Q: How can a nanobody grip a surface where acidic side chains and arginines surround a few hydrophobic residues and an exposed strand?

A: It has to reconcile charge pairing, nonpolar packing and backbone hydrogen bonding. That is the problem posed by this response regulator receiver domain-containing protein from Pelagibacterium luteolum. All structures and outcomes here are computed, not measured.

Q: The target sequence is: MIRVLYVEDESLLAISVEEVMESEGYRVQLAHDGDEGLELASSFNPQIIVTDYMMPRLDGLSMVRKLREAGVTVPVIVTTAVPEESLSPELQEQYDIYLGKPFTDAEIIDALRRFNVTV

The starting nanobody, our initial parent sequence, is: QVQLQESGGGLVQAGGSLRLSCTASGRTLSRYDVGWFRQAPGKEREFVATVNHRGVVTDYADSVKGRFTISRDNAKNTVYLQMNSLKPEDTAVYYCAATRSRSLLSREEYDYWGQGTQVTVSS

How are residues numbered?

A: Sequentially along each chain, not by an antibody scheme. Substitutions are always in the binder.

Q: Round one changes Arg54 to Lys and Leu105 to Phe. Arg54 salt-bridges target Asp96 and hydrogen-bonds to Thr73's backbone, near Arg68; Leu105 grazes target Glu107. Does variant or parent bind more tightly?

A: The parent, by a wide predicted margin. The variant has no reliable pose. Lysine may not reach both of arginine's partners, but phenylalanine could also be responsible.

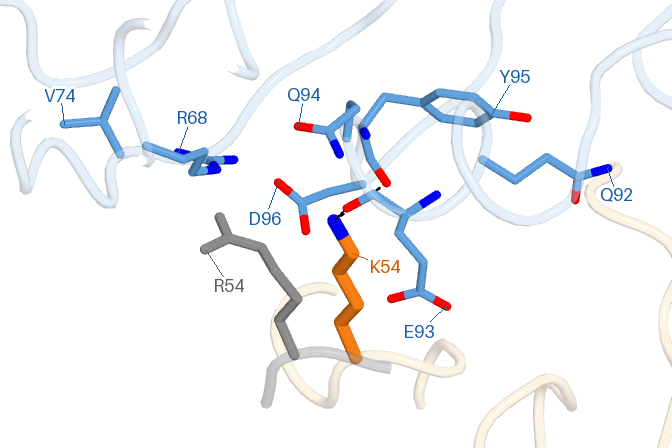
Arg54 to Lys near target Arg68 and Asp96, with old side chains gray, new ones orange and target residues blue. Each close-up shows one of several predicted models, with close polar atoms joined by dashes; only those that persist from model to model count as bonds in the text.

Q: Arg102 packs against target Tyr95, Asp96 and Ile97, and its backbone bonds to Glu84 and Tyr98. Leu104 lies against target Ile97 and Arg114. Do Arg102 to Leu and Leu104 to Phe strengthen binding?

A: No, predicted binding gets much weaker, and the placement is uncertain. Two changes in this stretch of CDR3 may disturb its fit along the target strand.

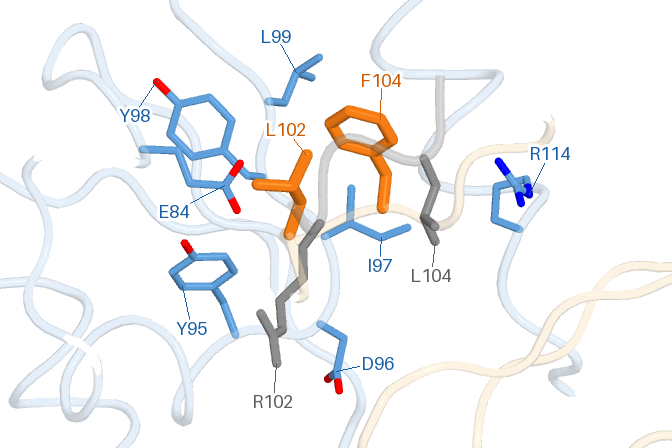
Arg102 to Leu and Leu104 to Phe, overlaid on the parent pose near target Ile97 and Tyr98.

Q: Suppose Arg102 to Ile and Leu105 to Ile are present, at those same contacts. Is the binder poorer?

A: Yes, far poorer in the prediction, with no settled pose. Losing a positive charge beside acidic target residues may matter.

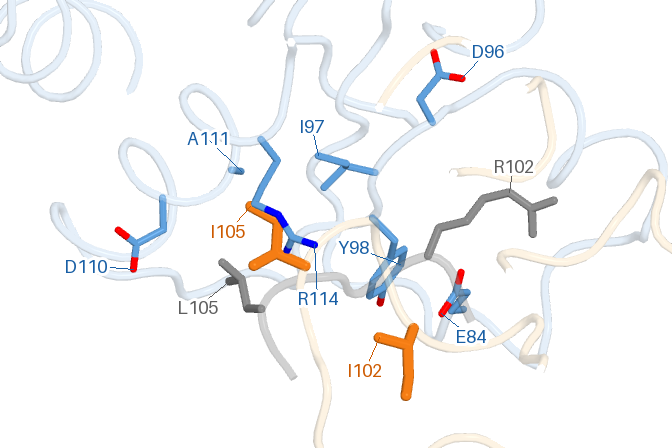
Arg102 to Ile and Leu105 to Ile, overlaid on the parent pose near target Glu84 and Arg114.

Q: Arg100 hydrogen-bonds to target Gln92. Briefly, what do Arg100 to Ile and Leu105 to Ile do?

A: Predicted binding barely changes, so the parent stays. Ile100 only brushes Gln92 and Ile105 has no lasting contact, while binder Val56 and Val57 gain packing on target Asp96 and Ile97, respectively. The Gln92 bond looks dispensable, and tolerance of Ile105 casts suspicion on Ile102 in the previous round.

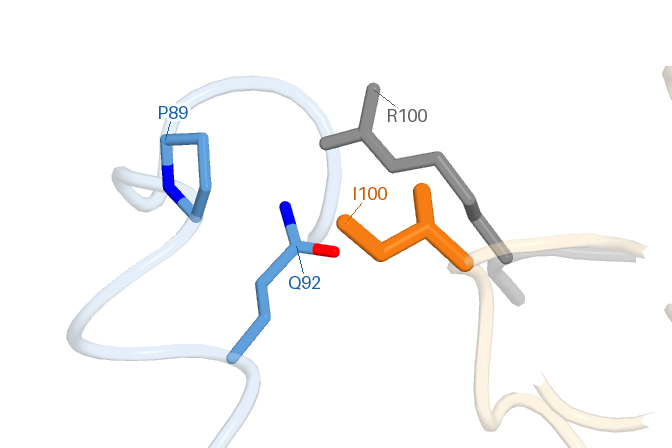
Arg100 to Ile near target Pro89 and Gln92.

Q: If Leu105 to His, at the edge of target Glu107, is the only difference, does binding remain the same?

A: No, it is predicted to decrease, and no dependable pose emerges. Leucine's slight contact does not explain why.

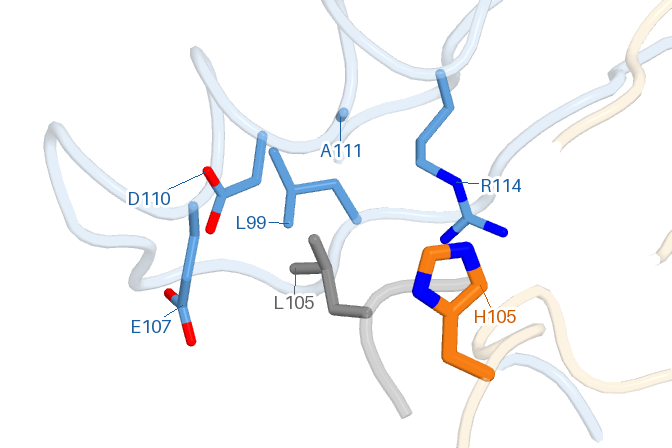
Leu105 to His, overlaid on the parent pose near target Glu107 and Arg114.

Q: Compare Arg102 to Leu plus Leu104 to Tyr, both along the target strand, with the parent. Which binds more tightly?

A: The parent is predicted to, by far. The variant cannot be placed reliably. Lost charge, aromatic bulk or both could explain it.

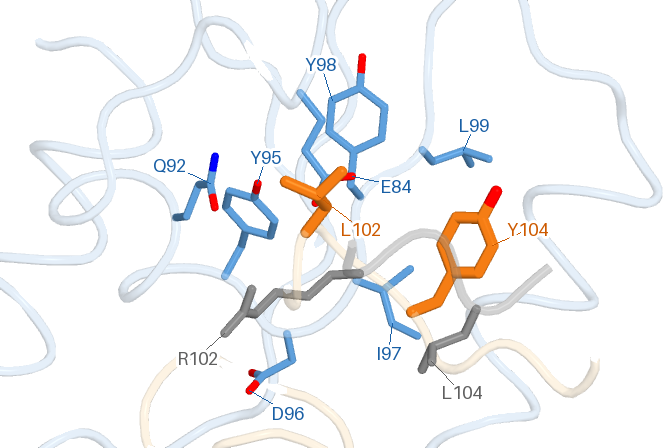
Arg102 to Leu and Leu104 to Tyr, overlaid on the parent pose near target Tyr95 and Ile97.

Q: In CDR2, His53 hydrogen-bonds to target Glu93's backbone, and Asp59 salt-bridges target Arg114. Do His53 to Asn and Asp59 to His strengthen the hold?

A: No, modelled binding weakens sharply, leaving no trustworthy pose. Histidine lacks the negative charge that pairs with Arg114, a plausible cause.

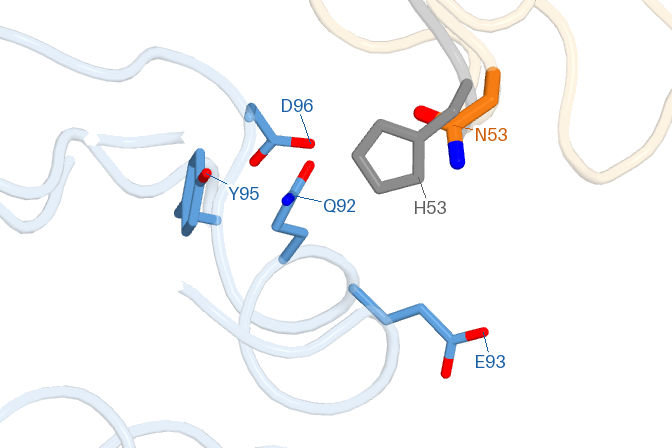
His53 to Asn near target Glu93 and Asp96.

Q: Val57 rests on target Phe115, and Arg100 bonds to target Gln92. With Val57 to Ala and Arg100 to Thr, is the binder poorer?

A: No, it is predicted to be much better, and it becomes the parent sequence. Ala57 packs on both Arg114 and Phe115, while Thr100 grazes target Glu84. Binder Val56 gains packing on target Pro75 and Phe115 and a backbone bond with Asn116, though binder Arg31 and His53 loosen from target Glu93. A smaller residue 57 may let CDR2 settle closer, but Thr100 could share the credit.

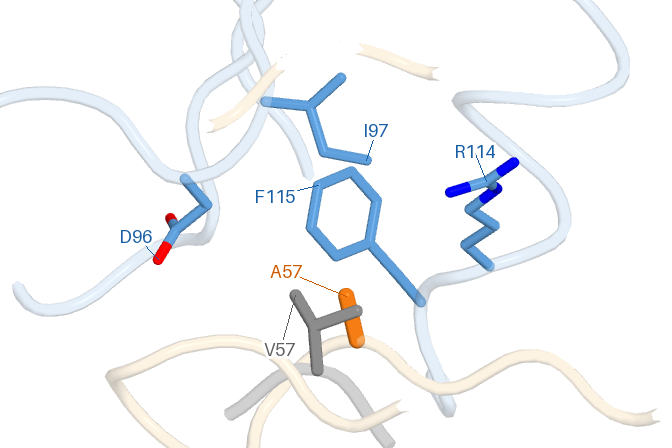
Val57 to Ala near target Arg114 and Phe115.

Q: Glu108 in CDR3 has no persistent target contact. What does Glu108 to Asp do?

A: It improves predicted binding and is carried forward. Asp108 also stays clear of the target, and binder Leu104 loses its backbone bond to target Arg114. The contacts do not explain the gain.

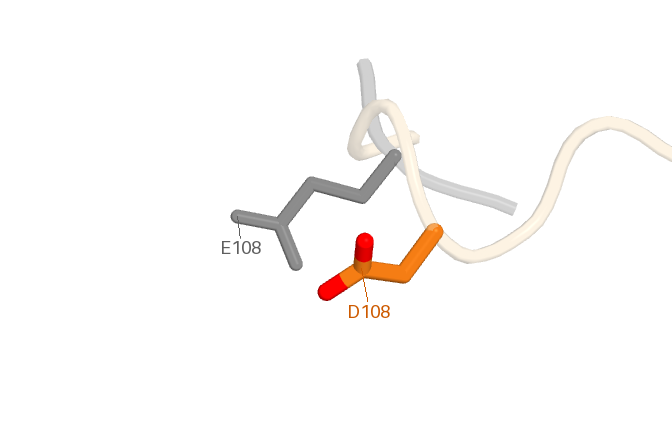
Glu108 to Asp, with no target residue close enough to draw.

Q: Gly55 in CDR2 just reaches target Asn116. With Gly55 to Arg alone, is binding unchanged?

A: No, it drops steeply in the prediction, and the pose is unresolved. The loop may need glycine's backbone freedom or lack room for arginine.

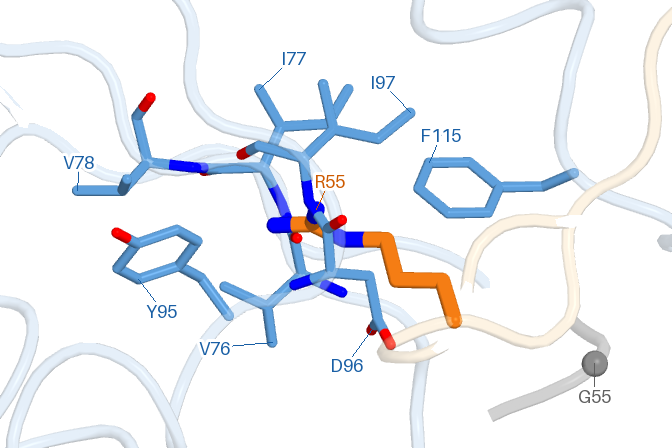
Gly55 to Arg, overlaid on the parent pose near target Asp96 and Phe115.

Q: Val56 packs on target Pro75, Asp96 and Phe115, and Leu104 now on target Leu99, Glu107, Ala111 and Arg114. Which binds more tightly, the parent or Val56 to Ala with Leu104 to Val?

A: The parent, by a large computed margin. Ala56 merely skims its neighbors and loses its backbone bond to target Asn116. Val104 makes backbone bonds to target Tyr98 and Arg114 but no longer packs on Leu99 or Glu107. Both probably leave space unfilled.

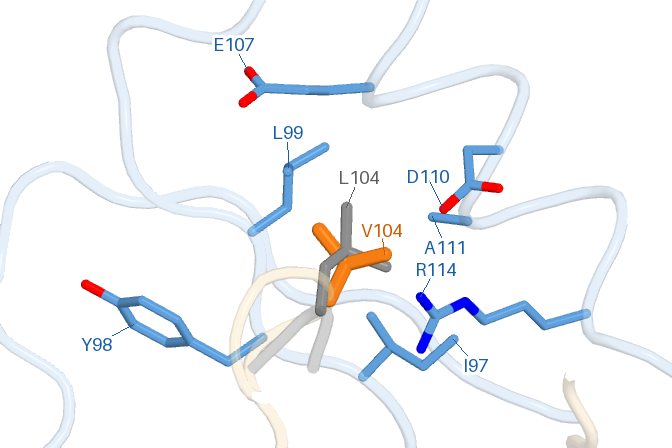
Leu104 to Val near target Leu99, Ala111 and Arg114.

Q: Thr58 hydrogen-bonds to target Asn116 and Arg114's backbone. Asp59 pairs with Arg114, near target Asp110. Do Thr58 to Glu and Asp59 to Asn strengthen binding?

A: No, predicted binding is far weaker. Glu58 keeps both bonds, and Asn59 still packs on Arg114 but cannot form the salt bridge. That loss seems the likelier cause, despite removing a like charge near Asp110.

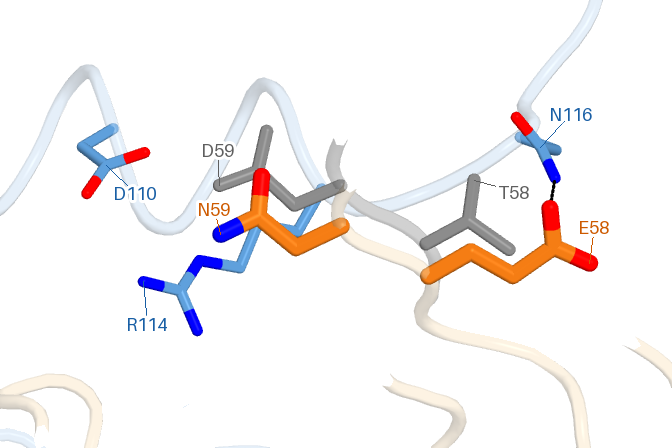
Thr58 to Glu and Asp59 to Asn near target Asp110, Arg114 and Asn116.

Q: Ala57 sits against target Arg114 and Phe115. Would Ala57 to Asn make a poorer binder?

A: Yes, a much poorer one, as modelled. Asn57 keeps only Phe115, and binder Val56 and Thr58 lose their backbone bonds to the target, while Arg31 and His53 regain contacts with target Glu93. The larger side chain appears to shift CDR2 out of its close fit.

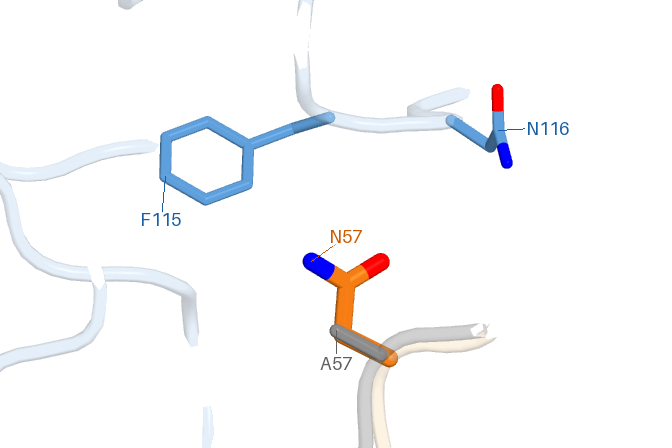
Ala57 to Asn near target Phe115 and Asn116, with the old binder overlaid on the new pose.

Q: What about Ala57 to Tyr, in that same spot, with Ser101 to Asn, where serine hydrogen-bonds to target Glu84?

A: The pair greatly impairs predicted binding. Tyr57 keeps its packing and adds a hydrogen bond to target Arg114, but binder Thr58's backbone bond and Asp59's salt bridge to that arginine disappear. Asn101 hardly reaches Glu84. Tyrosine may displace better interactions than it adds.

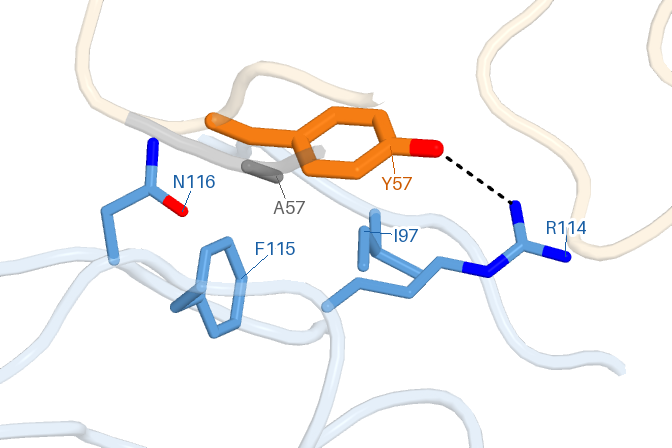
Ala57 to Tyr near target Arg114 and Phe115.

Q: Arg54 still bonds to target Asp96 and Thr73, and Thr58 to target Arg114 and Asn116. With Arg54 to Phe and Thr58 to Gly, does binding hold steady?

A: No, it is predicted to fall heavily, with no credible pose. Phenylalanine cannot form a salt bridge, and glycine may loosen the loop.

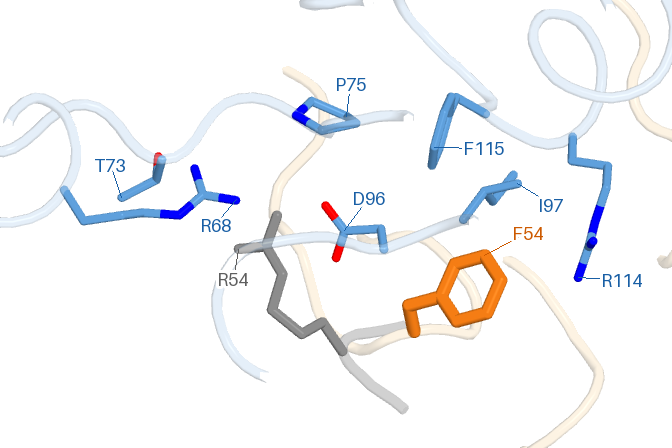
Arg54 to Phe near target Arg68, Thr73 and Asp96.

Q: Leu105 now grazes target Arg114, and Glu109 makes no steady contact. Does Leu105 to His with Glu109 to Lys bind more tightly, or does the parent?

A: The variant is predicted to, and it becomes the parent sequence. His105 packs on and hydrogen-bonds to target Glu107, and Lys109 brushes target Glu84. Binder Leu104 adds packing on target Asp110 and recovers its backbone bond to Arg114. The charge reversal may suit this acidic surface. His105 alone hurt in the starting design, so any benefit seems to depend on Lys109 or the intervening substitutions.

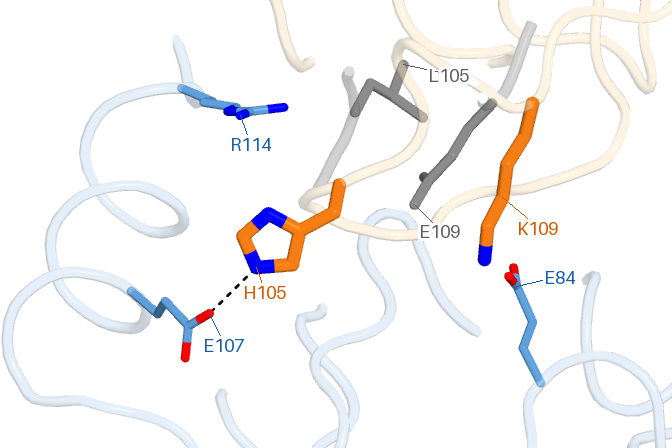
Leu105 to His and Glu109 to Lys near target Glu84, Glu107 and Arg114.

Q: Ser103 lightly touches target Glu84 and Tyr98, while Leu104 nestles between the target's strand and helix. Do Ser103 to Leu and Leu104 to Phe strengthen binding?

A: No, computed binding is much weaker. Leu103 packs on both neighbors and Phe104 keeps leucine's contacts, so the contacts offer no clear explanation. Crowding is possible.

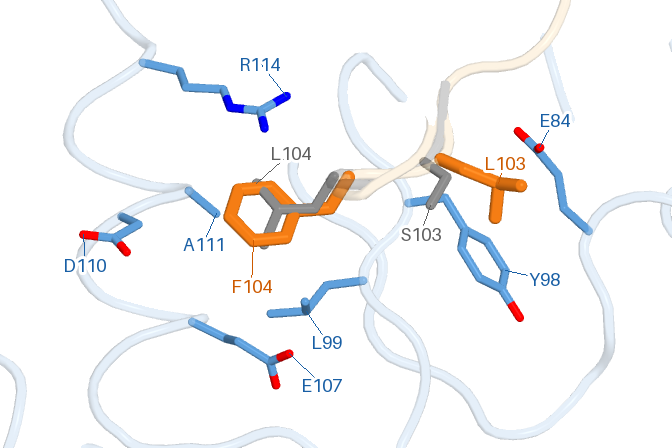
Ser103 to Leu and Leu104 to Phe near target Glu84, Tyr98 and Ala111.

Q: His53 now skims target Tyr95 and Asp96, and Ala57 still meets target Arg114 and Phe115. Would His53 to Trp with Ala57 to Val give a poorer binder?

A: Yes, far poorer by prediction. Trp53 packs on target Glu93 and Val57 keeps alanine's partners, but binder Val56 loses its packing on Phe115. This fits a preference for a small residue 57, although tryptophan may contribute.

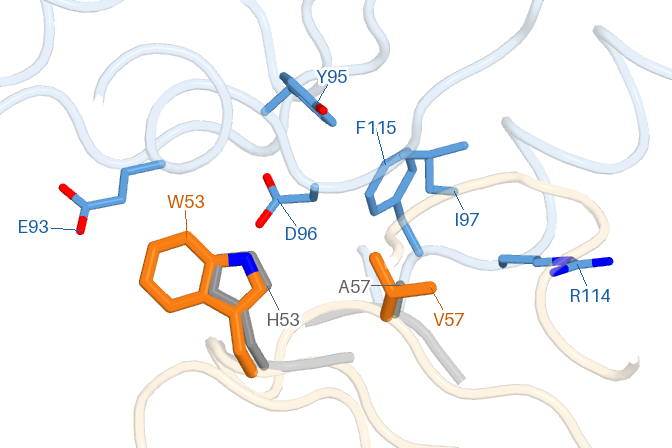
Ala57 to Val and His53 to Trp near target Glu93, Arg114 and Phe115.

Q: Which design is best overall?

A: The one combining Val57 to Ala, Arg100 to Thr, Leu105 to His, Glu108 to Asp and Glu109 to Lys. It is predicted to bind far better than the start, with a confidently modelled interface.

Its sequence is: QVQLQESGGGLVQAGGSLRLSCTASGRTLSRYDVGWFRQAPGKEREFVATVNHRGVATDYADSVKGRFTISRDNAKNTVYLQMNSLKPEDTAVYYCAATTSRSLHSRDKYDYWGQGTQVTVSS

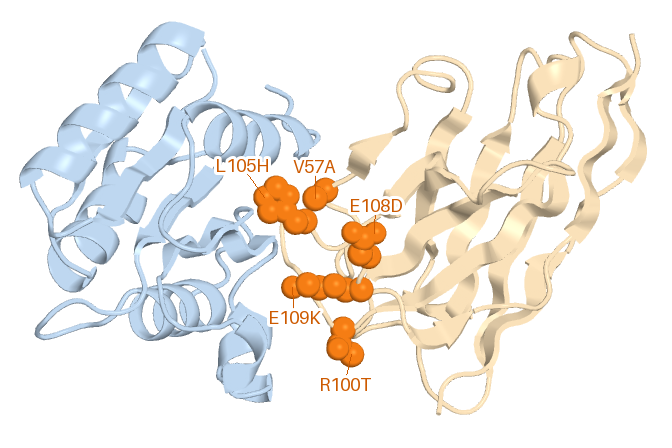
The final complex, target pale blue and binder pale orange, with side chains that differ from the start as orange spheres.

Q: What does this target want from a binder?

A: The predictions favor a close-fitting CDR2: binder Arg54 and Asp59 paired with target Asp96 and Arg114, glycine at 55, valine at 56 and alanine at 57 against target Phe115, and Thr58 bonded to target Asn116. In CDR3, they favor Ser101 at target Glu84, Arg102 along the strand, and a leucine at 104 that fills the space among target Ile97, Leu99 and Ala111. Asp108 helps for unclear reasons, and His105 at target Glu107 is favored only in the later design, alongside Lys109.

They disfavor bulk at 55 or 57, losing either CDR2 salt bridge, an aliphatic residue at 102, and smaller or aromatic residues at 104. Most of these lessons come from paired substitutions, so the individual preferences remain inferences.